The target was a retrotransposon gag domain-containing protein from Phytophthora.

Target sequence: MTSKTFQAGTTVFTYKPYVNASALEDFNEKASLSTRIRWLEKFQSMAVQGGWSDKMHIYEMRLKLPSSARDWRYNLDEDVRHSWKRFLKAFQEKYCKARTS

Starting minibinder sequence: SEAERIAAETRKEAENALASLEKEIKAKVKPKVEAEVYRLYAEIKQRLSDLLELLEYSARKGLKGDVEEYKDMIIDEHNKYNAKINALLQ

Backbone model:
Amino acid sequence: MTSKTFQAGTTVFTYKPYVNASALEDFNEKASLSTRIRWLEKFQSMAVQGGWSDKMHIYEMRLKLPSSARDWRYNLDEDVRHSWKRFLKAFQEKYCKARTS
Amino acid sequence: SEAERIAAETRKEAENALASLEKEIKAKVKPKVEAEVYRLYAEIKQRLSDLLELLEYSARKGLKGDVEEYKDMIIDEHNKYNAKINALLQ
Repeated sequence: MTSKTFQAGTTVFTYKPYVNASALEDFNEKASLSTRIRWLEKFQSMAVQGGWSDKMHIYEMRLKLPSSARDWRYNLDEDVRHSWKRFLKAFQEKYCKARTS
Repeated sequence: SEAERIAAETRKEAENALASLEKEIKAKVKPKVEAEVYRLYAEIKQRLSDLLELLEYSARKGLKGDVEEYKDMIIDEHNKYNAKINALLQ
């Protein structure tokens, strides 16, 4: 019960439900503020639904980022990039807040 | 090292699981669901490839806790897709 194995066939018992992560489009940094906020809400909703660990959050987010946002992510400090909590705060400050520039 | 042994074993098991799943698809898939089944199969192959690289990197760094977590993620992801694909093969 506590050991996981690769399963075959039609009957599968898992503790974490399948979530179709492909249903969420890639992050569009050029979208409106409200669109960017709503995108992040959808991402977090999927993560809750799927029971994602911190490593799973980081993995899934990386897949959704366009090249410019990936560049931004690579310039973050190591401890920020590898902590979902710290990364999420940085992402919200960069992309999910109104700015005068 | 022990972390590297775990990573190597996990890769072998994942490759075997994907091969077994592919054989099952070829034997059972019907035209109505063929496109969706192969889309899911391509997706799990890519996701396991990504996670195996993370697993192997963690193993080379001696991060045994991370290795165990990536192993669990790999098995979970496979089993989720295996169940989804097999439902479509019915």

All structures and outcomes described here were predicted by computation, and none was measured.

In the first trial, Y70E, the modelled interface deteriorated. Tyr70, on helix 3 of the binder, had rested against target Lys55. Glutamate might seem a natural partner for lysine, but the variant could not be placed on the target with confidence. A lysine also has a long hydrocarbon stem, and the ring's packing may have mattered more than an added charge. The starting sequence remained the working design.

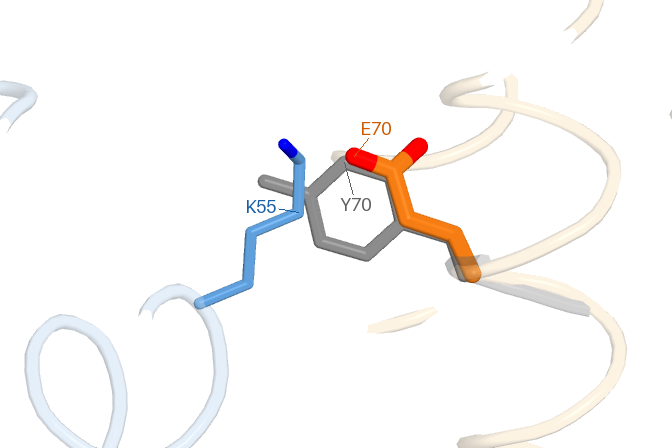
Y70E is overlaid on the earlier pose near target Lys55, with the old side chain gray, the new one orange and target residues blue. These views use one predicted model apiece and draw its polar contacts as dashes; some don't hold up in repeat predictions, and the text doesn't count them.

Trial 2, D72Q, left predicted affinity about where it was and was not kept. On helix 3, binder Asp72 had touched target Lys4, whereas glutamine met target Thr2 and hydrogen-bonded to the backbone of Ser3. Meanwhile, binder Asp76 lost its packing and salt bridge with target Lys4, and binder Lys80 left target Tyr18. Gains and losses apparently cancelled.

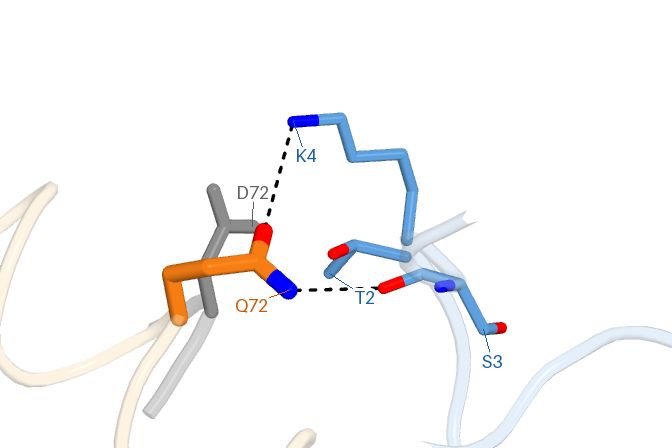
D72Q is shown with target Thr2, Ser3 and Lys4.

D50N, in trial 3, was disfavored by the calculation. Asp50 on binder helix 2 had lain against target Tyr59, but the similarly sized, uncharged asparagine only grazed target Leu63. Farther away, binder Asn82 lost its hydrogen bond to the backbone of target Gly9, and binder Asn86 lost contact with target Thr10, suggesting that the binder had shifted as a whole.

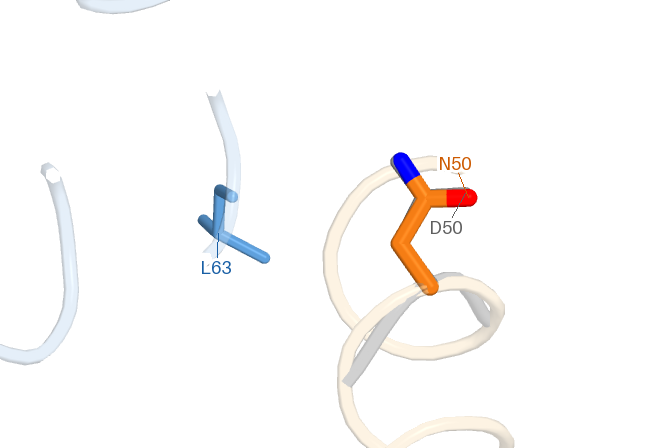
D50N appears near target Leu63, with the old binder superimposed on the new pose.

With R47L in trial 4, predicted affinity fell sharply. Binder Arg47, on helix 2, had formed a salt bridge with target Glu60. Leucine is shorter and uncharged, and no reliable complex emerged with it. The position may have needed arginine's reach, its charge or both.

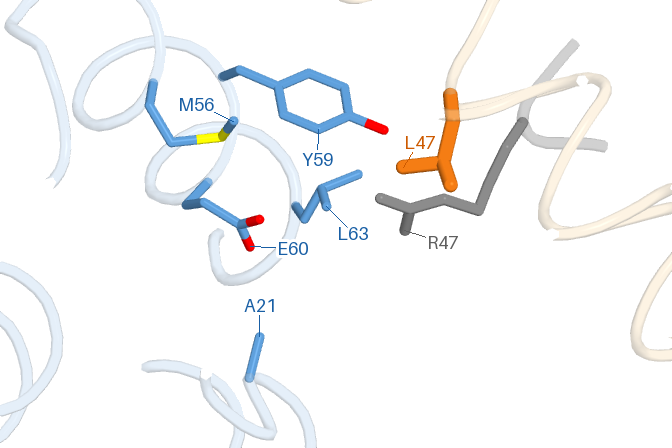
R47L is shown among target Ala21, Met56, Tyr59, Glu60 and Leu63.

Trial 5 introduced D50P, which underperformed in silico. Where binder Asp50 had contacted target Tyr59, the proline variant offered no dependable arrangement to inspect. Proline lacks the backbone amide hydrogen that a helix uses for hydrogen bonding, so a disturbance of helix 2 was a plausible cause.

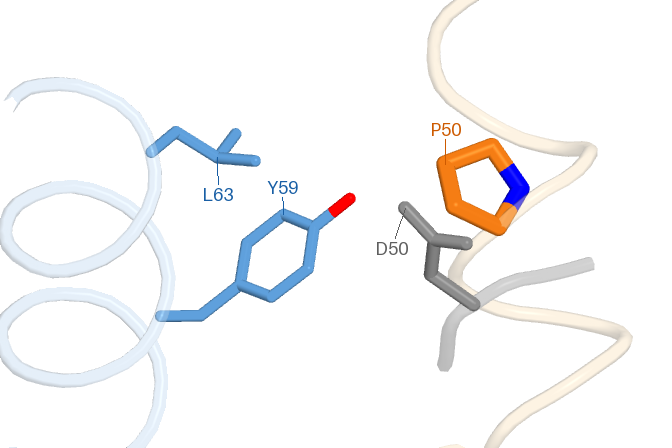
D50P is drawn beside target Tyr59 and Leu63.

The mutation in trial 6, N82Q, was predicted to be harmful. Asn82 on binder helix 3 had hydrogen-bonded to the backbone of Gly9, in a target loop. Glutamine carries the same amide one carbon farther out, yet the binding mode became uncertain. Hydrogen bonds are sensitive to distance and angle, and the extra length may have spoiled the fit.

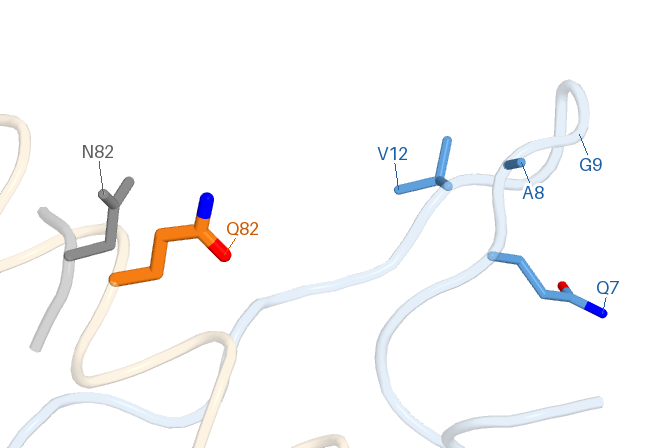
N82Q is shown with target Gln7, Ala8, Gly9 and Val12.

In trial 7, E13V lowered predicted affinity. Glu13 on binder helix 1 had leaned on target Phe6, and valine did the same, so the contacts did not explain the loss. Making a side chain more hydrophobic beside an aromatic ring was no guarantee of a gain.

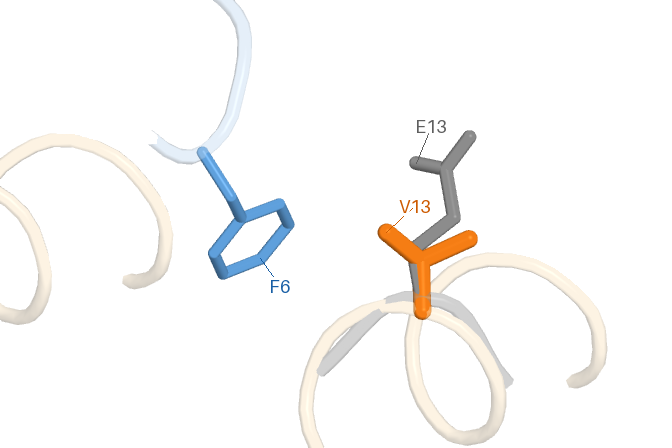
E13V appears next to target Phe6.

The calculation disfavored E69D in trial 8. From helix 3, binder Glu69 had both packed against target Lys55 and formed a salt bridge with it. Aspartate preserved the charge, but the binder's placement became doubtful. Being one carbon shorter, it may have been unable to reach the lysine in the same way.

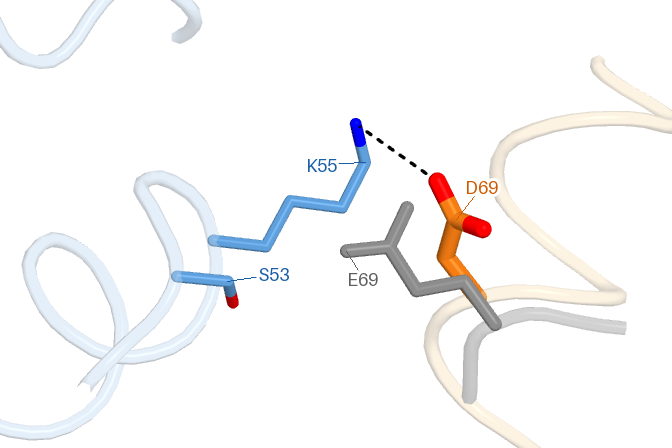
E69D is shown with target Ser53 and Lys55.

Trial 9 tested N79T, and the modelled interface deteriorated. Asn79 on binder helix 3 had hydrogen-bonded to the backbones of target Thr5 and Gln7 while also lying against Gln7. The threonine variant yielded no trustworthy complex. An amide can donate and accept hydrogen bonds through separate atoms, a geometry that threonine's short, branched side chain probably could not reproduce along this loop.

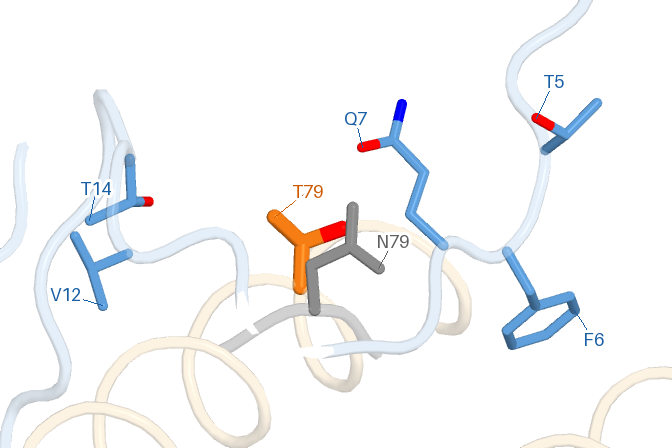
N79T is drawn among target Thr5, Phe6, Gln7, Val12 and Thr14.

A83M underperformed in silico in trial 10. Binder Ala83, on helix 3, had no consistent partner, and the longer methionine reached target Met1 and Tyr15. However, binder His78 lost its hydrogen bond to the backbone of target Gln7, and binder Asn86 came away from target Thr10. The added packing seemed not to repay the disruption along the loop.

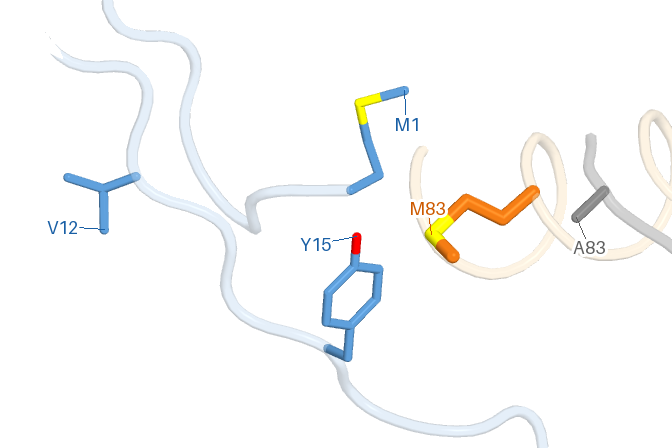
A83M is shown with target Met1, Val12 and Tyr15.

In trial 11, L63Q raised predicted affinity greatly, and the variant became the working design. Binder position 63 lay in a loop, where neither leucine nor glutamine made lasting contact with the target. The differences appeared elsewhere. Binder Arg47 gave up its salt bridge with target Glu60 and settled against target Leu63. Binder Asp50 left target Tyr59 to pack and form a salt bridge with target Arg62, and binder Glu77 lost contact with target Met56. A polar residue in the loop may have changed how the helices sat on the target, although the contacts did not reveal how.

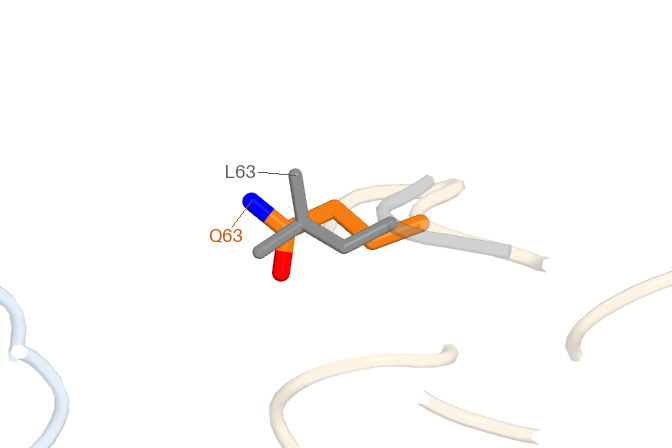
L63Q is shown with the old binder superimposed on the new pose and no target residue near enough to draw.

Y70L, made on this new working design in trial 12, was strongly disfavored by the calculation. Binder Tyr70 had still rested on target Lys55, and with leucine the complex could not be modelled reliably. Since neither an acid nor an aliphatic side chain had substituted for it, the size or flat shape of tyrosine probably mattered.

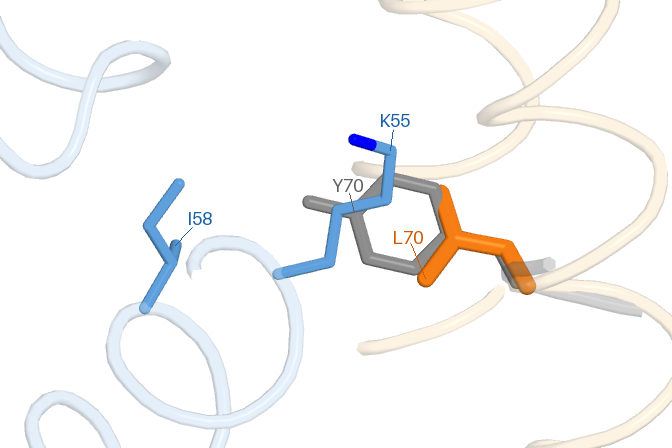
Y70L is overlaid on the earlier pose beside target Lys55 and Ile58.

Trial 13, L51Y, was predicted to be very harmful. Leu51 on binder helix 2 had packed against target Tyr59, whereas the tyrosine variant found no convincing placement. The larger ring may have crowded either the interface or the binder's own helices.

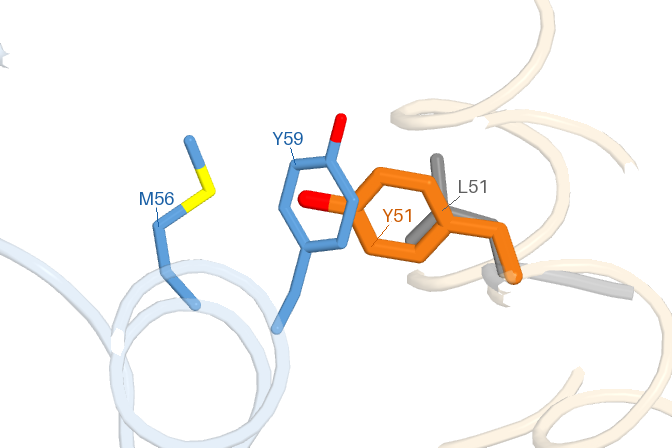
L51Y is overlaid on the earlier pose next to target Tyr59.

With D50F in trial 14, the modelled interface improved, and the mutation joined L63Q in the working design. Binder Asp50 had packed and paired its charge with target Arg62, while phenylalanine lay against target Tyr59, Arg62 and Arg73. An aromatic ring can sit well against both tyrosine and the flat, charged end of arginine, which may explain why it suited this patch.

The surrounding contacts changed too. Binder Arg47 gained packing with target Tyr59, and target Asp79 acquired a hydrogen bond from binder Tyr57 and a salt bridge from binder Lys61. Together, the gains apparently outweighed the losses, which included the salt bridge from binder Glu53 to target Arg62 and the contact of binder Leu54 with target Tyr59.

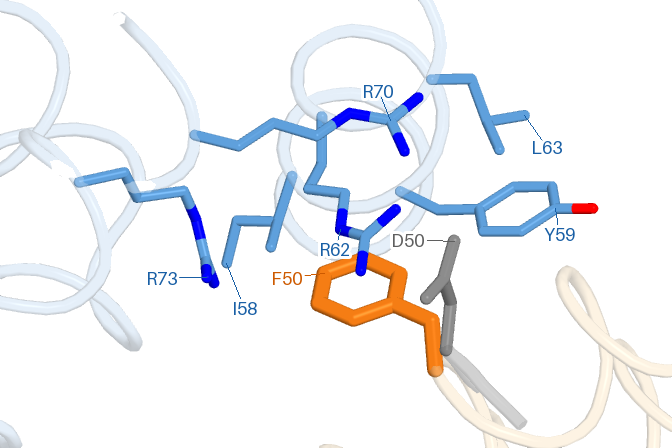
D50F is shown among target Ile58, Tyr59, Arg62, Leu63, Arg70 and Arg73.

F50E followed in trial 15, and predicted affinity fell steeply. Glutamate kept contact with target Tyr59, touched target Leu63 and formed a salt bridge with target Arg62, but it lacked the ring's packing against target Arg62 and Arg73. Binder Glu53 regained its salt bridge with target Arg62, and binder Leu54 met target Tyr59 and Arg62, yet these did not compensate. With both acids faring worse than phenylalanine, broad ring packing seemed more valuable here than charge pairing.

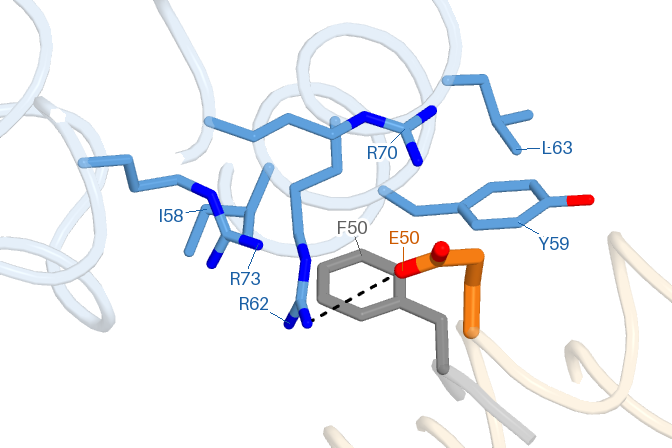
F50E is drawn with target Ile58, Tyr59, Arg62, Leu63, Arg70 and Arg73.

In trial 16, L51F underperformed in silico by a wide margin. Binder Leu51 had remained against target Tyr59, and phenylalanine left the binding mode unresolved, as tyrosine had. The hydroxyl was therefore unlikely to have been the main problem in L51Y, and both results pointed toward too little room for an aromatic ring.

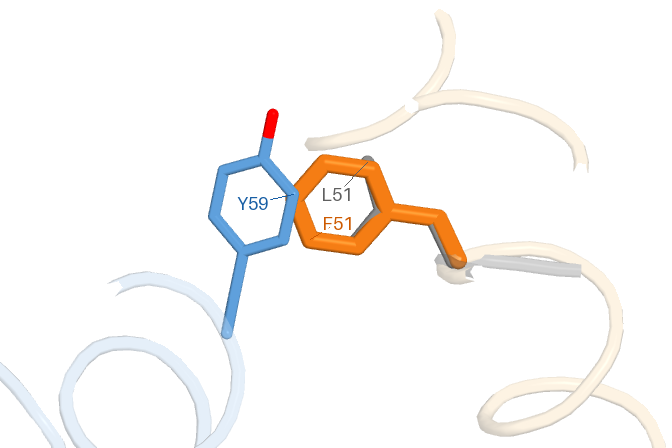
L51F is overlaid on the earlier pose beside target Tyr59.

Trial 17, E24Q, was predicted to be harmless but brought no gain and was not carried forward. Glu24 on binder helix 1 had only brushed target Gly9, and glutamine had no regular partner, consistent with a peripheral position. The hydrogen bond from binder His78 to the backbone of target Gln7 disappeared without evident cost.

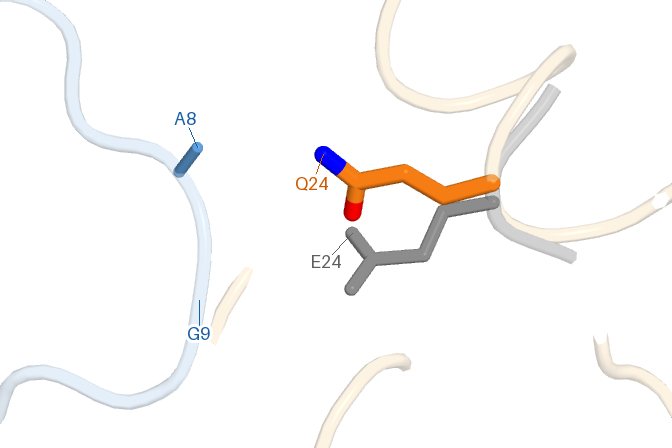
E24Q appears near target Ala8 and Gly9.

L54D, in trial 18, was neither favored nor disfavored, so the working design stayed as it was. On helix 2, binder Leu54 had made a hydrophobic contact with target Ile58, whereas aspartate packed against target His82 and hydrogen-bonded to it. Binder Phe50 exchanged target Tyr59 and Arg73 for target Leu63 and Arg70, and binder Glu53 formed a salt bridge with target Arg62. The region appeared to allow alternative arrangements of similar merit.

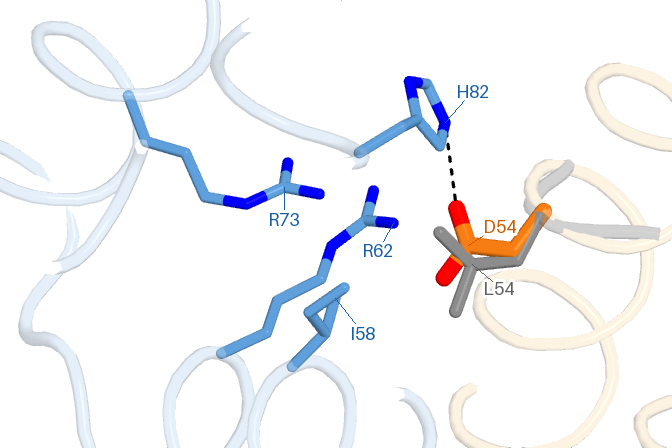
L54D is shown with target Ile58, Arg62, Arg73 and His82.

After N16D in trial 19, predicted affinity was essentially unchanged, and the mutation was not retained. Neither asparagine nor aspartate at this position on binder helix 1 engaged the target consistently. Binder Tyr57 and Lys61 lost their polar links to target Asp79, which suggested that those links contributed only modestly.

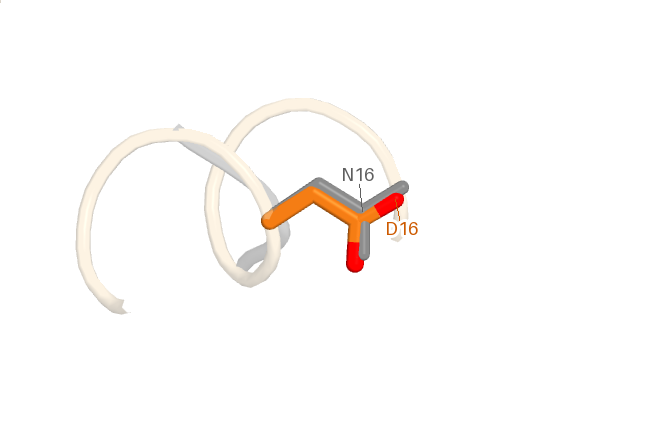
N16D is shown with no target residue close enough to draw.

The best design overall was the one from trial 14, carrying D50F/L63Q. It far outperformed the starting design in silico, and its interface was predicted with confidence.

Final minibinder sequence: SEAERIAAETRKEAENALASLEKEIKAKVKPKVEAEVYRLYAEIKQRLSFLLELLEYSARKGQKGDVEEYKDMIIDEHNKYNAKINALLQ

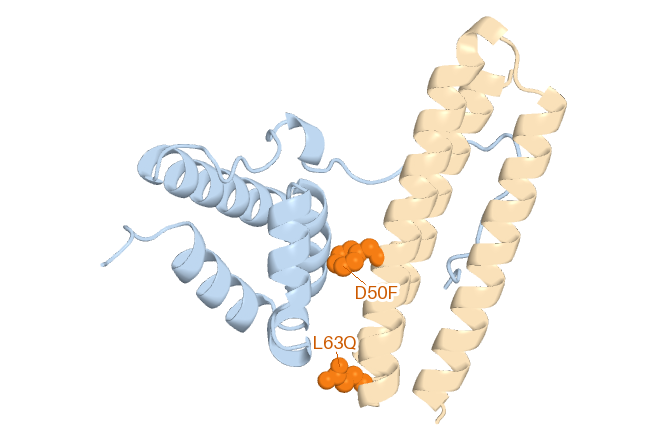
The whole final complex is shown with the target pale blue, the binder pale orange and the side chains changed by D50F/L63Q as orange spheres.

Taken together, the predictions favored a binder that engaged both the target's N-terminal loop and its helical surface. Along the loop, binder Glu13, Ala14, Ala17, Ile74, Ile75 and His78 gathered around target Phe6, while binder Asn79, Asn82 and Asn86 hydrogen-bonded to the target backbone. Asparagine was preferred to the alternatives tried at 79 and 82, and glutamate to valine at 13. Target Lys55 was met by the acids Asp66 and Glu69 and by packing from Tyr70 and Met73, all on the binder, with the calculation favoring the longer acid at 69 and the tyrosine ring at 70. Several of these positions were never mutated, so their roles rested on modelled contacts alone.

On binder helix 2, facing the patch around target Tyr59 and Arg62, the predictions favored a long arginine at 47, an aromatic ring at 50 and a compact leucine at 51, while position 54 accepted leucine or aspartate. Glutamine was strongly preferred to leucine at binder loop position 63, despite having no steady partner on the target. The changes to avoid, by these predictions, were leucine at 47, proline or the tested polar residues at 50, aromatic bulk at 51, loss of the ring at 70, methionine at 83, and seemingly conservative swaps that altered the reach of the polar side chains at 69, 79 and 82.